How does a nanobody grip a site made mostly of beta strands? Here the target, a BIG2 domain-containing protein from Pyramidobacter, offers greasy methionine, alanine and proline, backbone groups available for hydrogen bonding, and a few charges. A binder has to cover the greasy parts without stranding polar ones. Every structure and binding outcome below comes from a computer model, with nothing measured at the bench.

Target: MVNLEITREGYEGIPAMAETLTEDDLRQVARGHDVQLIPHLVAAVKKAQEGIVVTGVTVTDENGNTVSGTLTLKVGDEVTLTGKHEPAESTAATGWTNSGPTYAAMMVNPDDTRVITVKALAAGSTNLACTSGAGSATIAVTVQ

Starting nanobody: EVQLVESGGGLVQAGGSLRLSCVASGITISVNSIAWYRQPPGNERDWVATIWDTSTYYADSVKGRFTVSRDNAKNTLYLQMNSLEPEDTATYYCWDQNHNIWGQGTLVTVSS

Here is the predicted structure of the unmutated complex.
Amino acid sequence: MVNLEITREGYEGIPAMAETLTEDDLRQVARGHDVQLIPHLVAAVKKAQEGIVVTGVTVTDENGNTVSGTLTLKVGDEVTLTGKHEPAESTAATGWTNSGPTYAAMMVNPDDTRVITVKALAAGSTNLACTSGAGSATIAVTVQ
Amino acid sequence: EVQLVESGGGLVQAGGSLRLSCVASGITISVNSIAWYRQPPGNERDWVATIWDTSTYYADSVKGRFTVSRDNAKNTLYLQMNSLEPEDTATYYCWDQNHNIWGQGTLVTVSS
């Protein structure tokens, strides 16, 4: 089920046919009954997706568990973290930064910049920050 | 202050070889992740190779032809490029992912 709000302000140049769409027209398209409306809906969905604003970032470990706030490692430990922007439909780029590489270093996965491998190097602390658009998450890594 | 300086670019004929250097200062490269990227004329910057701890990683387009290595005593990263093709023409950059520092780049031109 597509849960999408389509407005005239949300799509520049909406055809005159789109100006007359009713709730019943949308129900008929969802049931596959009115194929003439499909191109207008596709265009409106694409336009809406281009404007999707990132509201937050969550970080997960290798098992899909949420990592928030702090992460404690021992020297020599290696972990993989993934940052995911919210909502997932956004096309915003995702990146990572490291405030204290002396204590733990990261390698960004060249095929997926959401993913980093972290190696604990020396006792101390650093912040790893994941950003996407205006959303961000920071993980404080303490190395023992 | 952290700096990366690339050198070794130039004009080379197809099938030839070239070795690029990336000299680091203000960091110790042996414990860091440093990558080579390249930007072909009129195109986006593409990943080439990464060295991480004792492991090396390569883009499919350069596997078997390029080798990344380092000399810890000189704090220098190398990119050995063999069997060069005209499609390898680009400005080559090194990038320190942990400090988010890029070098100035060194131009490689491969003629046919």

Numbering runs sequentially along each chain rather than following an antibody scheme. Every replacement is in the binder.

## Step 1: Position 98

The first replacement is asparagine 98 to aspartate, in CDR3. The asparagine hydrogen-bonds to the target's own Asn98 and Met106 backbone, and touches Pro101 and Ala105.

The variant is predicted to bind better and becomes the best design so far. Aspartate keeps the Asn98 bond, their backbones pair up, and binder Ser33 takes over bonding to Met106. A subtle reseating of the loops may explain the gain.

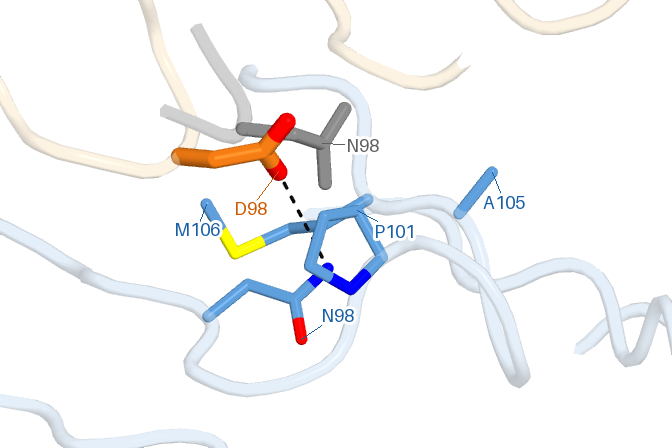
Asparagine 98 to aspartate, with the old side chain gray, the new one orange, and target Asn98, Pro101, Ala105 and Met106 blue. Only one of the repeated predictions is pictured each time, with dashes for its possible hydrogen bonds; the text follows the consensus of the predictions, so the two can differ.

## Step 2: Positions 52 and 55

In CDR2 come tryptophan 52 to phenylalanine and serine 55 to threonine. The tryptophan covers target Ala105, Met106, Met107, Thr117 and Lys119; the serine has no lasting contact.

This pair ranks higher, and both are kept. Phenylalanine covers the same patch, threonine stays off the target, and binder Asp53 now also rests against Lys119. These contacts leave the cause unclear.

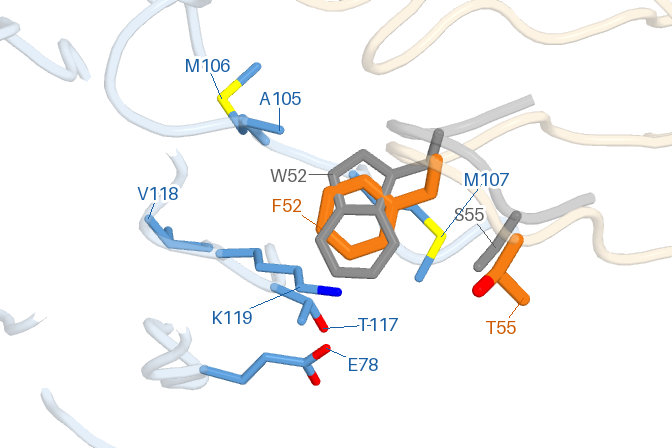
Tryptophan 52 to phenylalanine and serine 55 to threonine, with target Ala105, Met107 and Lys119.

## Step 3: Positions 52 and 53

Phenylalanine 52 to tryptophan is paired with aspartate 53 to glycine. The ring covers the patch around target Met107, while the aspartate salt-bridges to Lys119 and touches Leu121.

Predicted binding is far worse. Tryptophan maintains the ring's contacts, but glycine makes none, so the missing salt bridge is the likely culprit.

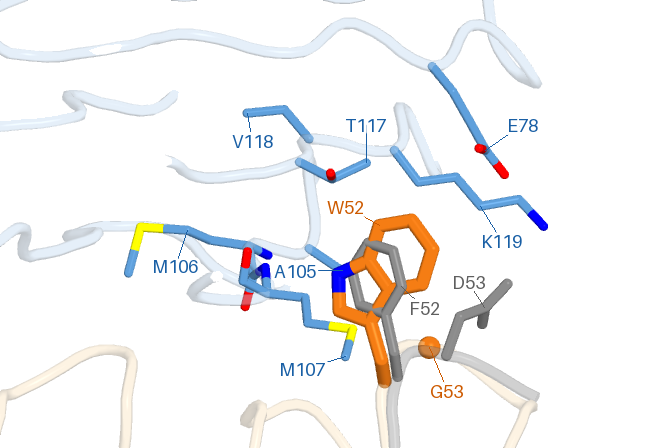
Phenylalanine 52 to tryptophan and aspartate 53 to glycine, with target Met107 and Lys119.

## Step 4: Positions 57 and 97

Next are tyrosine 57 to valine in CDR2 and glutamine 97 to leucine in CDR3. The tyrosine leans on target Met107; the glutamine touches Val108 and hydrogen-bonds to its backbone.

The design ranks far lower, and the model cannot place it reliably. Valine has less reach and leucine's side chain cannot hydrogen-bond; either could matter.

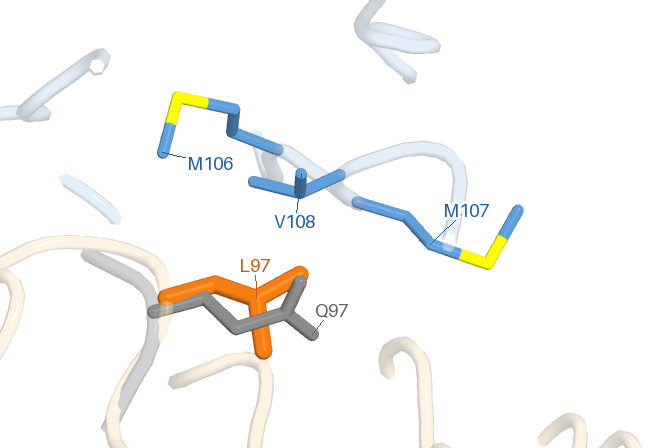
Glutamine 97 to leucine, overlaid on the earlier pose beside target Met107 and Val108.

## Step 5: Position 97

Glutamine 97 to tyrosine alters only the residue bonded to the target's Val108 backbone.

It is predicted to bind far worse. Tyrosine lies against Met107 and Val108 without making that bond, suggesting that extra packing cannot substitute for a well-placed amide.

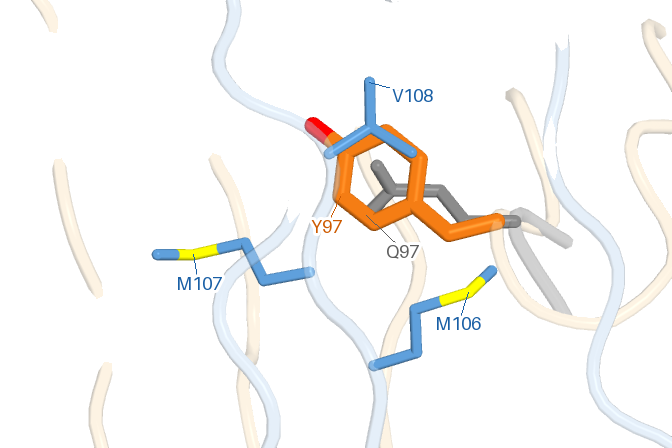
Glutamine 97 to tyrosine, with target Met107 and Val108.

## Step 6: Position 52

Phenylalanine 52 to tryptophan now comes alone, enlarging the ring over the target's Met107 patch.

The ranking is essentially unchanged, so phenylalanine stays. Tryptophan adds contacts with Glu78 and Val118 and a bond to the Ala105 backbone, to no net benefit. Since either ring serves, glycine probably caused the drop in step 3, and threonine may have contributed in step 2.

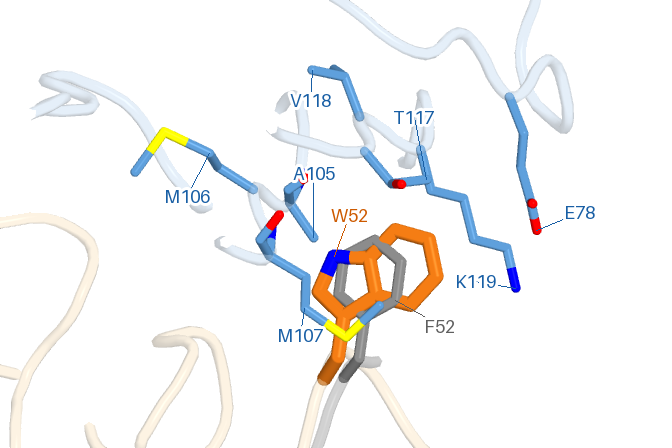
Phenylalanine 52 to tryptophan, with target Glu78, Ala105, Met107 and Val118.

## Step 7: Positions 30 and 97

Serine 30 to alanine, in CDR1, accompanies glutamine 97 to arginine. The serine has no regular target partner; the glutamine holds the Val108 backbone.

This variant ranks far lower, with no dependable binding pose. Suspicion falls on arginine, which displaces a working contact.

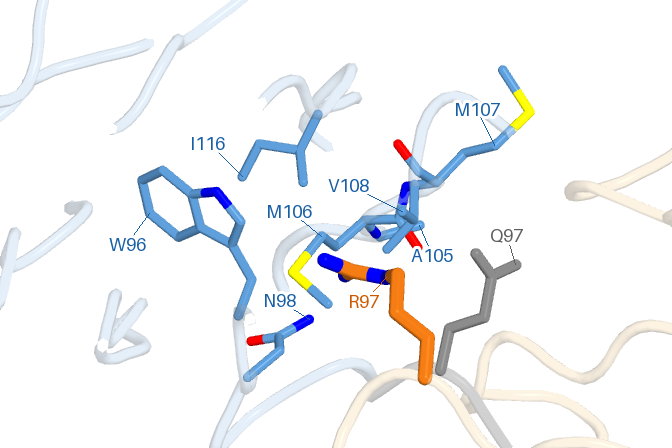
Glutamine 97 to arginine, overlaid on the earlier pose near target Trp96, Met107 and Val108.

## Step 8: Position 57

Tyrosine 57 to arginine changes a residue that rests on target Met107.

The model predicts better binding, making this the best design so far. Arginine still touches Met107 and adds a salt bridge to Glu78, while binder Val31 meets Pro101. Its long hydrocarbon stem and charged tip seem to suit a greasy spot beside an acid.

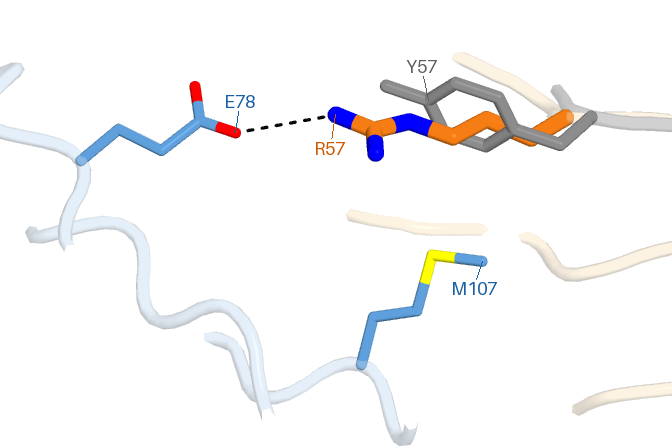
Tyrosine 57 to arginine, with target Glu78 and Met107.

## Step 9: Positions 50 and 98

Threonine 50 to glutamate, in CDR2, joins aspartate 98 to asparagine. The threonine touches target Met107; the aspartate engages target Asn98 and Pro101.

Together they rank far lower. Both retain those contacts, and asparagine regains its Met106 bond, but the Arg57 bridge to Glu78 and the Val31 contact with Pro101 disappear. Burying a charge against methionine may be costly, though asparagine could share the blame.

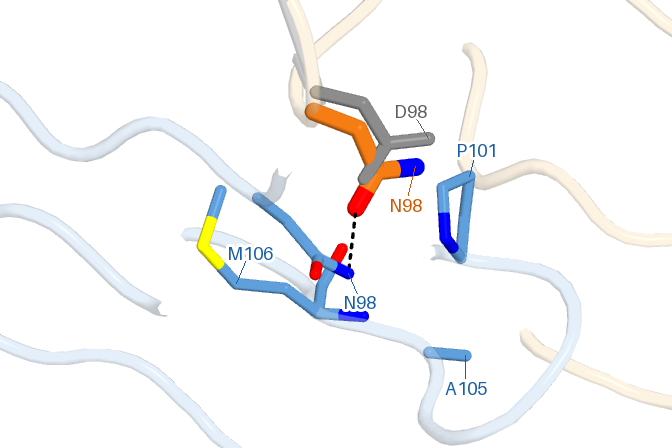
Aspartate 98 to asparagine, with target Asn98, Pro101 and Met106.

## Step 10: Positions 52 and 57

The replacements are phenylalanine 52 to leucine and arginine 57 to lysine. Both original residues touch target Met107, the ring spanning its neighbors and the arginine bridging to Glu78.

Binding is predicted to be far worse. Leucine reaches only Ala105 and Met107, and lysine touches Met107 but misses Glu78. Matching greasiness and charge apparently falls short without the shape.

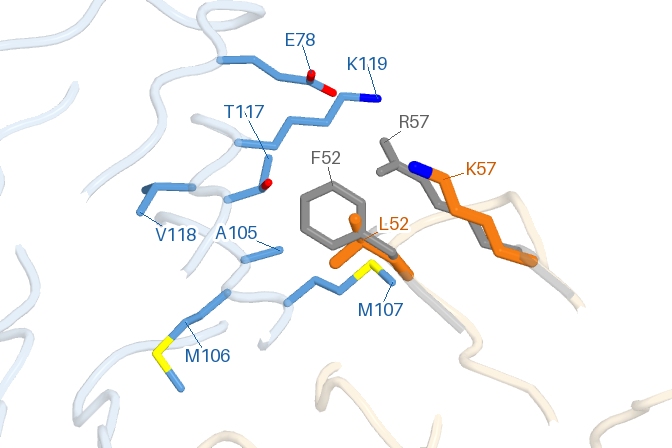
Phenylalanine 52 to leucine and arginine 57 to lysine, with target Glu78, Ala105 and Met107.

## Step 11: Position 97

Glutamine 97 to arginine returns by itself, at the contact with the target's Val108 backbone.

The design ranks far lower and has no trustworthy pose, so arginine alone could account for step 7. It can donate hydrogen bonds but is probably too long or too charged here.

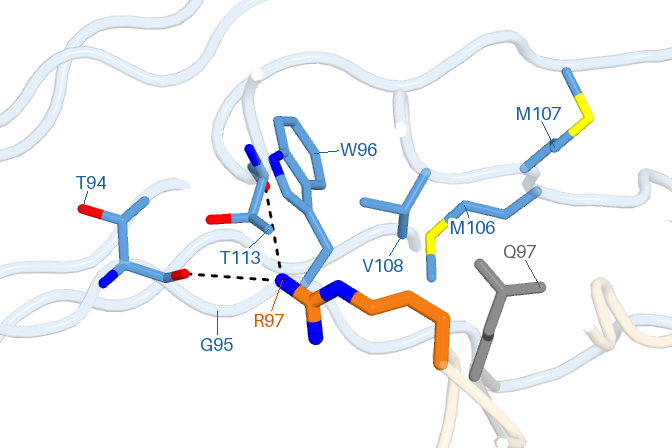
Glutamine 97 to arginine, with target Trp96, Met107 and Val108.

## Step 12: Positions 33 and 99

Serine 33 to arginine in CDR1 comes with histidine 99 to asparagine in CDR3. The serine bonds to the target's Met106 backbone; the histidine only grazes Thr97.

Predicted binding is far worse, and the placement is uncertain. Arginine may not fit where little serine sits, although asparagine's part is unknown.

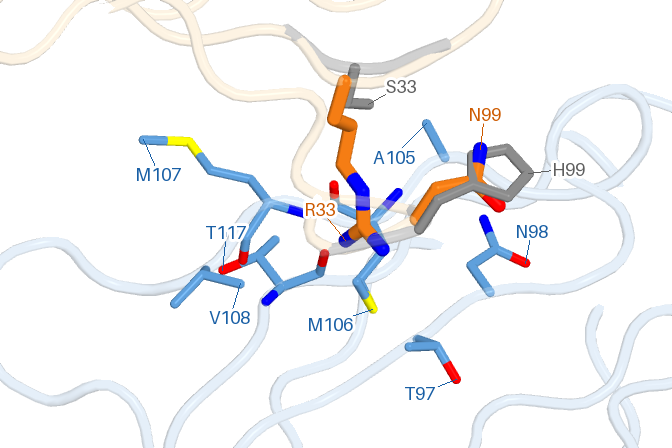
Serine 33 to arginine and histidine 99 to asparagine, overlaid on the earlier pose near target Thr97 and Met106.

## Step 13: Positions 52 and 98

Phenylalanine 52 to glycine removes the ring over target Met107, and aspartate 98 to glutamate lengthens the partner of target Asn98.

The pair ranks far lower, and the model finds no convincing arrangement. Uncovering the greasy patch probably hurts, and the longer acid may fit poorly too.

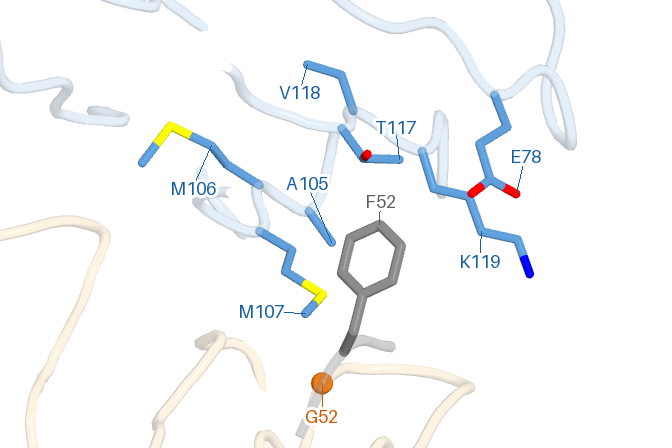
Phenylalanine 52 to glycine, overlaid on the earlier pose with target Ala105, Met107 and Lys119.

## Step 14: Positions 53 and 98

Two acids change: aspartate 53 to glutamate and aspartate 98 to alanine. The first pairs with target Lys119, the second with target Asn98.

This design is predicted to bind worse. Glutamate preserves the Lys119 bridge and alanine the backbone pairing, but the side-chain bond to Asn98 goes, as does the Arg57 bridge to Glu78. Those losses plausibly explain the decline.

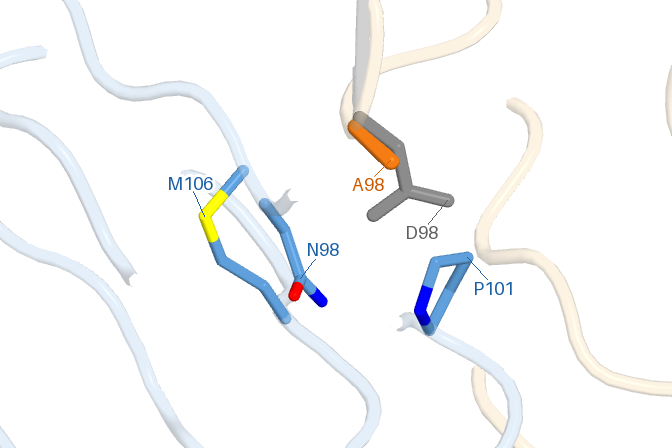
Aspartate 98 to alanine, with target Asn98, Pro101 and Met106.

## Step 15: Positions 52 and 98

Phenylalanine 52 to tryptophan, over the target's Met107 patch, is combined with aspartate 98 to asparagine, facing target Asn98.

The combination ranks far lower. Asparagine keeps aspartate's contacts, but tryptophan misses Met106, and binder Arg57 and Val31 lose Glu78 and Thr102, respectively. Tryptophan's earlier neutrality points toward asparagine, though the larger ring might also disturb the since-added arginine.

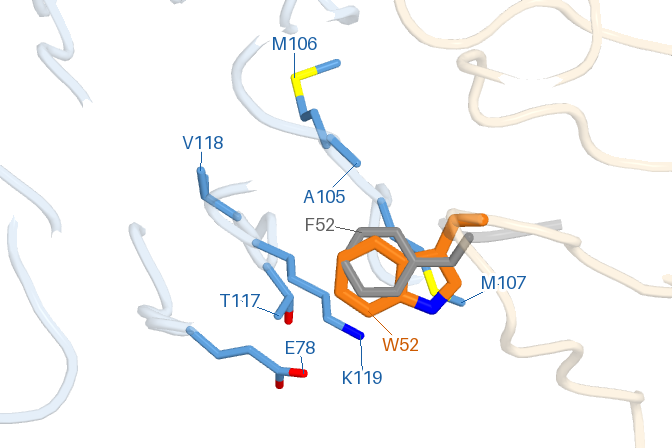
Phenylalanine 52 to tryptophan, with target Glu78, Met106 and Met107.

## What this target wants

The best design overall comes from step 8, carrying Phe52, Thr55, Arg57 and Asp98. It ranks far higher than the start, with a confidently predicted interface.

Final nanobody: EVQLVESGGGLVQAGGSLRLSCVASGITISVNSIAWYRQPPGNERDWVATIFDTTTRYADSVKGRFTVSRDNAKNTLYLQMNSLEPEDTATYYCWDQDHNIWGQGTLVTVSS

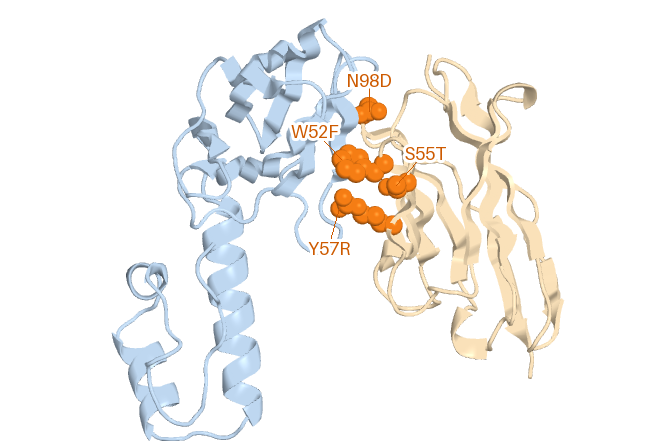
The final complex, with the target pale blue, the binder pale orange and the changed side chains as orange spheres.

The predictions favor an aromatic ring at binder position 52, with Trp47 and Thr50 helping to cover target Met107. Around it belong complementary charges: aspartate at 53 for target Lys119 and arginine at 57 for target Glu78. The hydrogen bonds favor compact polar residues: serine at 33 and glutamine at 97 for the target's Met106 and Val108 backbone, and aspartate at 98 for its Asn98.

The clearest thing to avoid is replacing Gln97 with a bulkier residue. Judging from paired replacements, also avoid a nonaromatic residue at 52, losing either salt bridge, or putting long charged side chains at 33 or 50.